Student: The target is a DUF5333 family protein from an unclassified Shimia.

Target sequence: MKLRFVFAVGLGVVSIGSPALAQSKYDVFVGQYMAAAHVVTNCDEFTVSSAQEAGTIAKTQEGLRRQKVLKSLFYGKTAWLNAQGDSTLSERGVDPKNTKKICRFGRAVVGTDDAIGRFLGKK

Starting nanobody: QVQLQESGGGLVQAGGSLRLSCAASERLSSFGAVGWFRQGPGKEREFAAAILTSDGTTYYADSVKGRFTISRDNDKNTVYLQMNSLKPDDTAVYYCAAISKNAPMIGTSTEYYNYWGQGTQVTVSS

Folding the sequences together gives this model.
């Protein structure tokens, strides 16, 4: 059977196991940090860890290389970084454009060991 | 108010060197990062180099890597840009910029930088 759809534009057809479809542990971590940054952008009652503190958390809590996380945050394109944060919030059932839901989420997780909440503090 | 003051710009022949200084009105540890941007004639302001204040990690644009070195003196609240092997394409106004300590973003985008100096002209002649 010949597949005329070997290059199926718009289907995300890359073979199962393609690196382009899989999120690395680093991408997941960056998305969690960027989700916390997005909460702070939308909700004035919180603070967020500095990128440098996030690198320390990556090392101590996830066993990730601190410098690789910092490099990703520093050189990452803004649109890509924001998309990682938005995707991470969406996966938690939080519409990244809904300020009320974002703030409610922030209050639920601040001060906890939640994957996003660990980066948040109260003002 | 946070003030950043650049100095050390000037005219230099191609292949020459200059050292820029950026004196901050506050301790460097009050920032997350301090860096340099440049704007050539008719071009957008572009990232050149930065240093993180927590551990001194440095980042460079590909166009300057190997020729420029960013460094700091915490006692003088000053960041330096040593520019070697200068080329006519390095001609630009050089701006010191800093990211607030509590800012969530670090990077190469001008929008991440909360504080800016007035700029110092570097002109590299053929």
């Amino acid at each position: 059977m010949k597949l005329r759809f070997v290059f199926a534009v718009g289907l995300g057809v890359v073979s199962i196991g393609s690196p382009a479809l899989a999120q690395s542990k680093y991408d997941v971590f960056v998305g969690q940090y960027m989700a916390a940054a997005h909460v702070v952008t939308n909700c004035d009652e919180f603070t967020v860890s500095s990128a440098q503190e996030a690198g320390t958390i990556a090392k101590t809590q996830e066993g990730l290389r601190r410098q690789k996380v910092l490099k990703s945050l520093f050189y990452g394109k803004t649109a890509w970084l924001n998309a990682q944060g938005d995707s991470t919030l969406s996966e938690r059932g939080v519409d990244p454009k809904n300020t009320k839901k974002i703030c409610r989420f922030g209050r639920a997780v601040v001060g906890t060991d939640d994957a996003i909440g660990r980066f948040l503090g109260k003002k | 108010q946070v003030q950043l003051q650049e100095s050390g710009g000037g005219l230099v022949q191609a292949g020459g060197s200059l050292r820029l200084s950026c004196a901050a009105s506050e301790r460097l540890s009050s920032f997350g990062a301090v860096g340099w941007f440049r704007q050539g004639p008719g071009k957008e302001r572009e990232f050149a180099a930065a240093i993180l204040t927590s551990d001194g990690t440095t980042y460079y644009a590909d166009s300057v890597k190997g020729r420029f070195t960013i460094s700091r003196d915490n006692d003088k609240n000053t960041v330096y840009l040593q520019m070697n092997s200068l080329k006519p394409d390095d001609t630009a106004v050089y701006y010191c910029a800093a990211i607030s300590k509590n800012a969530p973003m670090i990077g190469t985008s001008t929008e991440y930088y909360n504080y800016w100096g007035q700029g110092t002209q570097v002109t590299v002649s053929s």

Tutor: All structures and outcomes here are computed, and none has been checked by experiment.

Student: Numbering sequentially along each chain, what happens with the nanobody mutations Ser54 to Gln and Gly107 to Arg?

Tutor: Ser54 in CDR2 hydrogen bonds to target Gln52, and Gly107 in CDR3 grazes target Phe74. The mutant comes out far behind the starting design, which remains the template, our best so far. No reliable pose emerges. Crowding is plausible, but either mutation could be responsible.

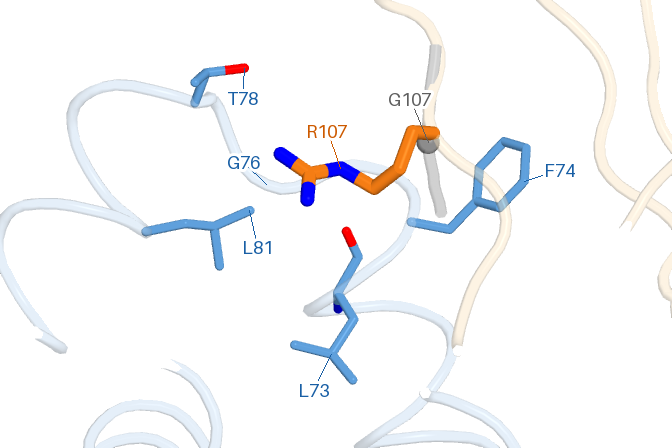
Gly107 to Arg, overlaid on the template's pose near target Phe74 and Thr78, with the old residue gray, the new orange and the target blue. Here and below, any dashes link polar atoms that lie close in one sampled model; the text counts only contacts that most of the models share.

Student: What about Tyr113 to Val?

Tutor: This CDR3 tyrosine only brushes target Phe74. The prediction puts the mutant far behind, without a dependable pose. So light a contact doesn't explain that; perhaps the ring supports the loop's shape.

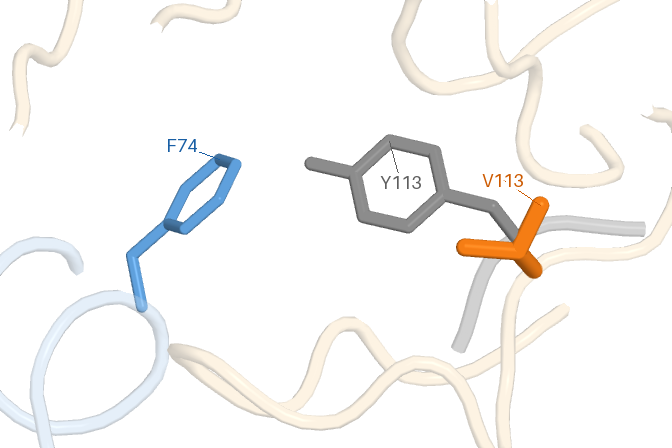
Tyr113 to Val, shown with target Phe74.

Student: And its neighbor, Tyr112 to Arg?

Tutor: Tyr112 lies against target Thr78 and hydrogen bonds to it. This mutant trails by a wide margin. Arginine bonds to target Thr78 and the backbones of Leu73 and Gly76, but the packing is gone. Extra hydrogen bonds may not repay the cost of immobilizing a flexible, charged side chain.

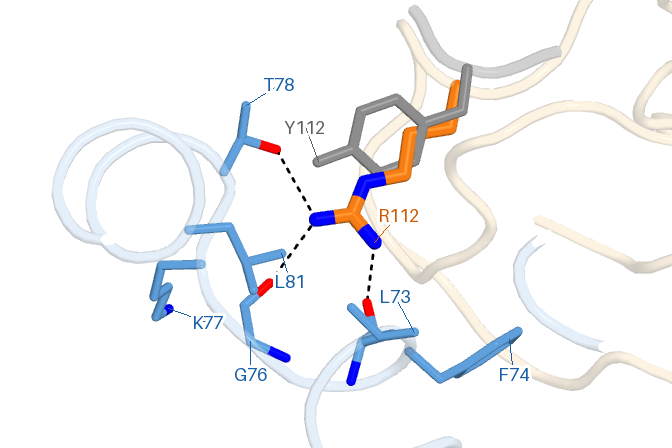
Tyr112 to Arg near target Leu73, Gly76 and Thr78.

Student: How do Gly32 to Arg and Thr53 to Asp fare together?

Tutor: In CDR1, Gly32 bonds through its backbone to target Gln52, which Thr53 in CDR2 scarcely reaches. The pair falls far behind. Arg32 instead bonds to the backbones of target Val48 and Ser49 and rests on Ser50, while Asp53 has no lasting contact. Losing the Gln52 bond or adding charges might be the cost.

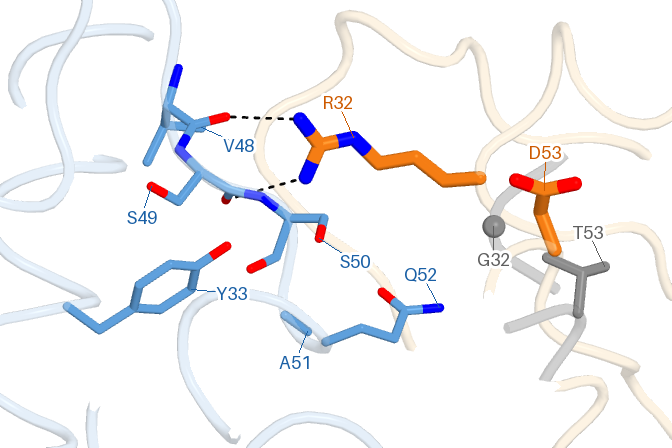
Gly32 to Arg and Thr53 to Asp, with target Val48 through Gln52.

Student: What of Tyr59 to Ser with Pro104 to Val?

Tutor: Tyr59 in CDR2 packs against target Phe74 and Tyr75. Pro104 in CDR3 touches target Ala37 and Val48, and its backbone bonds to Tyr33. The mutant lands far behind and cannot be placed with confidence. Lost aromatic packing or a looser loop could each contribute.

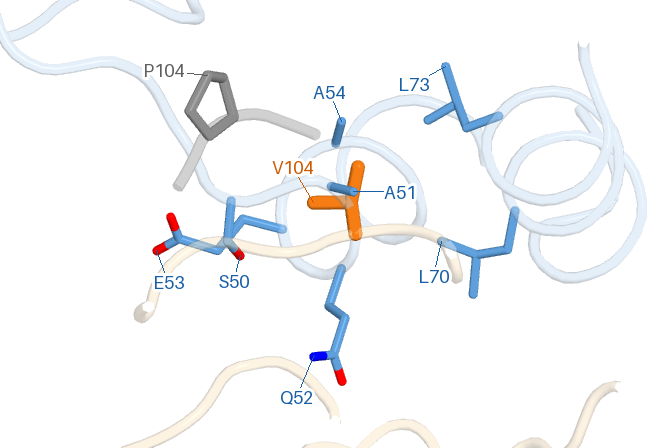
Pro104 to Val, overlaid on the template's pose, with target Ala51, Gln52 and Leu70.

Student: And Thr57 to Ser plus Ile106 to Asp?

Tutor: Thr57 in CDR2 hydrogen bonds to target Gln67, while Ile106 in CDR3 sits against target Ala51 and Phe74. The result is far behind the template, with no trustworthy pose. Burying a charge among nonpolar groups is the likelier problem, though the mutations aren't separated.

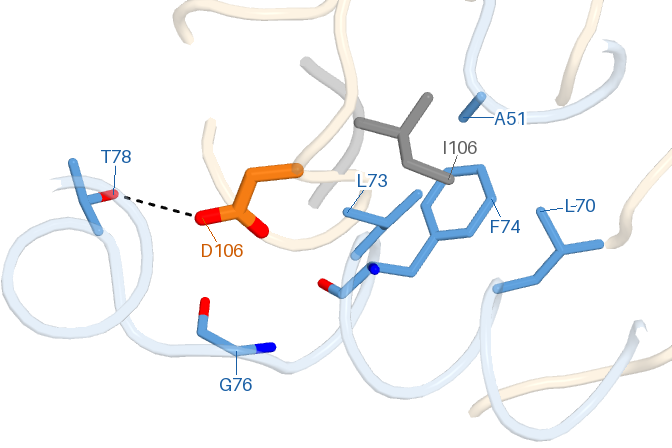
Ile106 to Asp near target Ala51, Leu73 and Phe74.

Student: What does Leu52 to Thr do?

Tutor: Leu52 in CDR2 leans on target Gln52. The mutant comes out behind. Threonine meets the same residue, so the contacts offer little explanation, though a shorter, more polar side chain probably covers it less well.

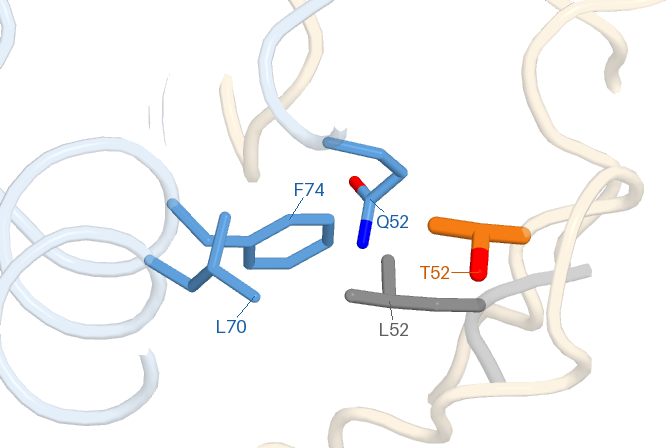
Leu52 to Thr, with target Gln52, Leu70 and Phe74.

Student: How about Ser54 to Asp and Gly107 to Asp?

Tutor: The serine bonds to target Gln52, and the glycine lightly touches target Phe74. This pair drops far behind in the prediction, with no convincing pose. Neither substitution pair tried here works, which suggests that at least one position needs to stay small.

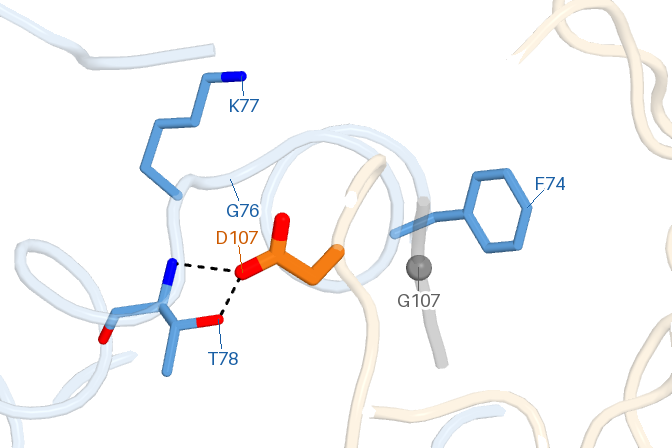
Gly107 to Asp near target Phe74, Lys77 and Thr78.

Student: And Ala33 to Ile?

Tutor: Ala33 in CDR1 has no consistent contact with the target. The mutant comes out ahead and becomes the template. Ile33 reaches target Phe74, and binder Ala103 gains a backbone-to-backbone hydrogen bond with target Ala51. The larger hydrophobic side chain probably fills spare room beside the ring.

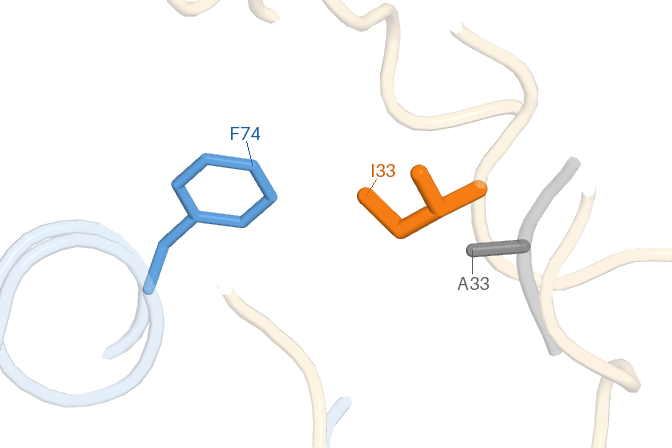
Ala33 to Ile beside target Phe74.

Student: With Ile33 in place, what about Gly32 to Ala and Gly107 to Thr?

Tutor: These glycines just skim target Gln52 and Phe74, respectively. The mutant finishes far behind, its placement uncertain. Glycine permits tight approaches and unusual backbone angles, which either loop may need.

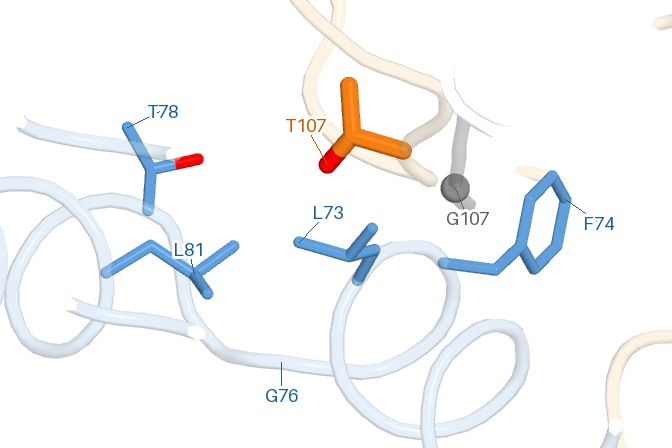
Gly107 to Thr near target Leu73, Phe74 and Thr78.

Student: And Gly107 to Leu with Tyr113 to Gln?

Tutor: Both original residues make glancing contact with target Phe74. The prediction leaves this mutant far behind, with no settled pose. Every Gly107 replacement so far has fared poorly, but always with a partner mutation, and changing Tyr113 alone was already costly.

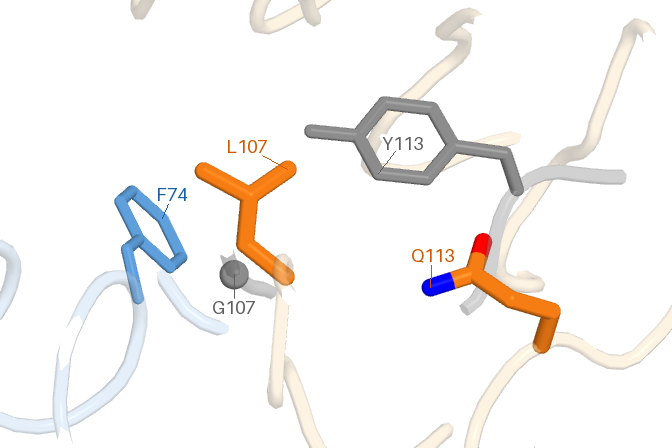
Gly107 to Leu and Tyr113 to Gln, with target Phe74.

Student: What happens with Ile106 to Phe?

Tutor: In this template, Ile106 nestles against target Ala51, Leu73 and Phe74. The mutant falls behind. Phenylalanine keeps those contacts and adds target Leu70, but binder Ala103 loses its backbone bond to target Ala51. The ring may push the loop out of position, so shape seems to matter alongside hydrophobicity.

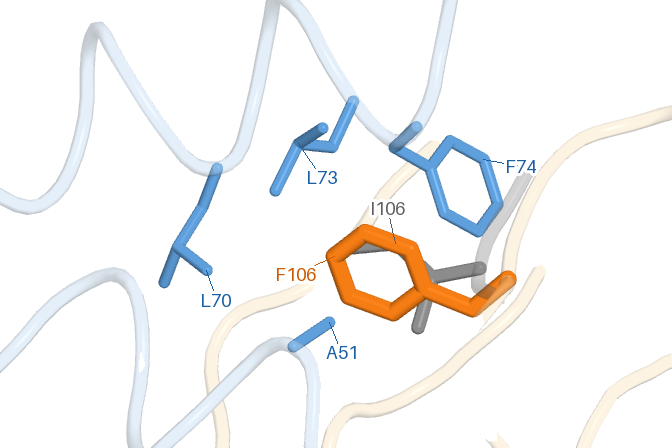
Ile106 to Phe among target Ala51, Leu70, Leu73 and Phe74.

Student: How about Thr57 to Ile and Pro104 to Phe?

Tutor: Thr57 hydrogen bonds to target Gln67. Pro104 touches target Val48, with a backbone bond to Tyr33. This mutant moves ahead, and both mutations join Ile33 in the template. Ile57 trades the Gln67 bond for packing, while Phe104 keeps proline's contacts and adds target Ala37. Better nonpolar coverage is a likely reason, though neither mutation can take the credit alone.

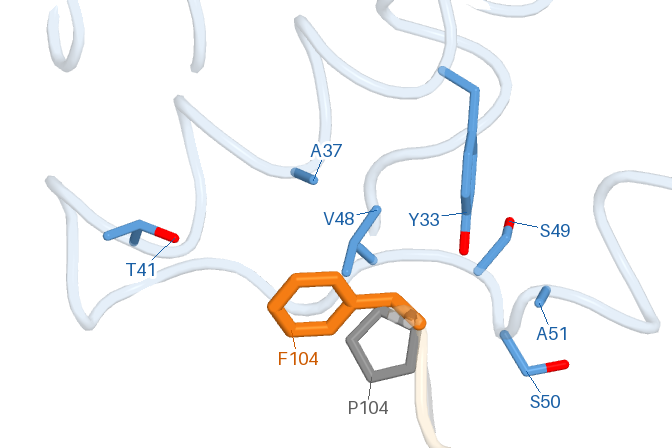
Pro104 to Phe near target Tyr33, Ala37 and Val48.

Student: What about Tyr59 to Thr with Tyr112 to Leu?

Tutor: Tyr59 now rests against target Lys71, Phe74 and Tyr75, and Tyr112 bonds to target Thr78. The pair comes out far behind, lacking a credible pose. Threonine has less reach and leucine's side chain cannot hydrogen bond, so both sites may suffer.

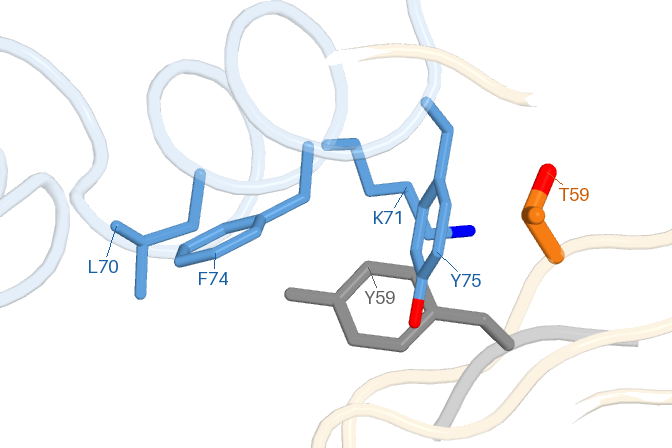
Tyr59 to Thr near target Lys71, Phe74 and Tyr75.

Student: And Tyr59 to Met with Phe104 to Leu?

Tutor: Tyr59 has those same partners, while Phe104 covers target Ala37 and Val48 and bonds to Tyr33. The mutant ends up behind. Met59 loses target Lys71 and Leu104 loses target Ala37, each keeping its other contacts. At target Gln52, binder Gly32 gains a backbone bond and binder Leu52 stops packing. Thinner packing overall may explain the result.

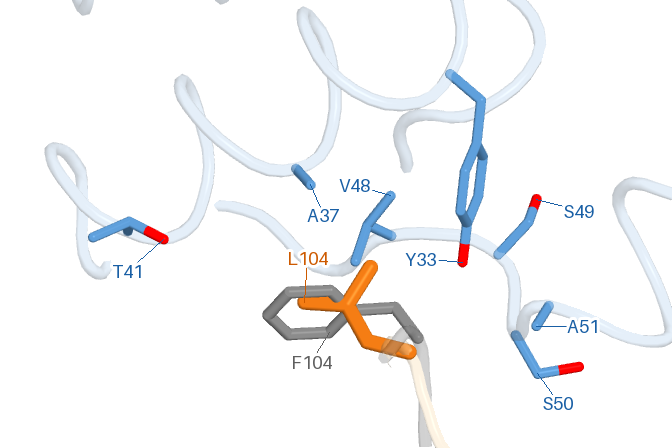
Phe104 to Leu near target Tyr33, Ala37 and Val48.

Student: What if Tyr59 to Met comes with Thr53 to Tyr?

Tutor: Thr53 only grazes target Gln52, and Tyr59 contacts target Lys71, Phe74 and Tyr75. The mutant comes out about level, so the template stays. Tyr53 finds no steady partner, Met59 holds both target rings, and binder Ser54 loses a hydrogen bond to target Arg66. Methionine therefore seems tolerable, which points tentatively to Leu104 as the previous mutant's weakness.

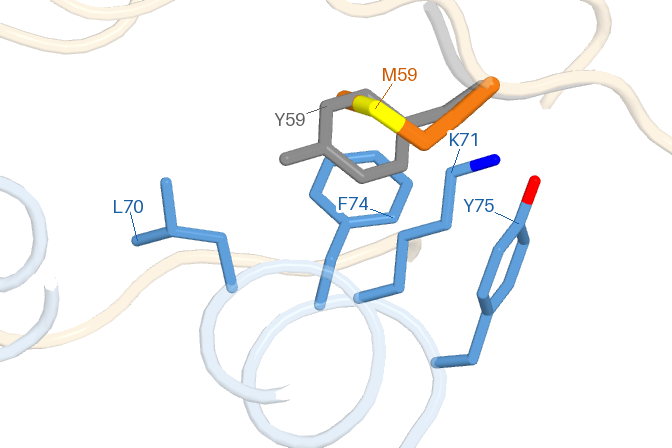
Tyr59 to Met near target Lys71, Phe74 and Tyr75.

Student: Which design is best overall?

Tutor: The one carrying Ala33 to Ile, Thr57 to Ile and Pro104 to Phe. It comes out far ahead of the start, with a confidently predicted interface.

Its sequence: QVQLQESGGGLVQAGGSLRLSCAASERLSSFGIVGWFRQGPGKEREFAAAILTSDGITYYADSVKGRFTISRDNDKNTVYLQMNSLKPDDTAVYYCAAISKNAFMIGTSTEYYNYWGQGTQVTVSS

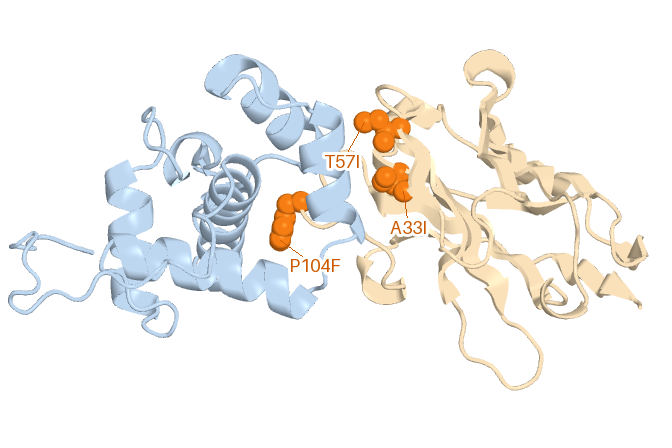
The final complex, with the target pale blue, the binder pale orange and the side chains changed from the start as orange spheres.

Student: So what does this target want from a binder?

Tutor: The predictions favor a fitted hydrophobic surround for target Phe74, supplied by binder Ile33, Phe47, Ala50, Tyr59, Ile106 and Thr108. Isoleucine is preferred to alanine at 33 and to phenylalanine at 106, while 59 seems to need a long, largely nonpolar side chain. At a second patch, binder Phe104 and Met105 cover target Met34, Ala37 and Val48. Binder Leu52 and Ile57 pack against target Gln52 and Gln67.

Polar contacts complete the modelled interface: binder Ser54 bonds to target Gln52 and Arg66, binder Asp55 forms a salt bridge with that arginine, and binder Tyr112 bonds to target Thr78. The binder's backbone at 60, 103 and 104 bonds to target Tyr75, Ala51 and Tyr33.

The predictions also favor keeping the binder's tyrosines at 112 and 113. More tentatively, since the evidence comes from paired mutations, they argue against replacing its glycines at 32 and 107, shortening 59 or putting a charge at 106.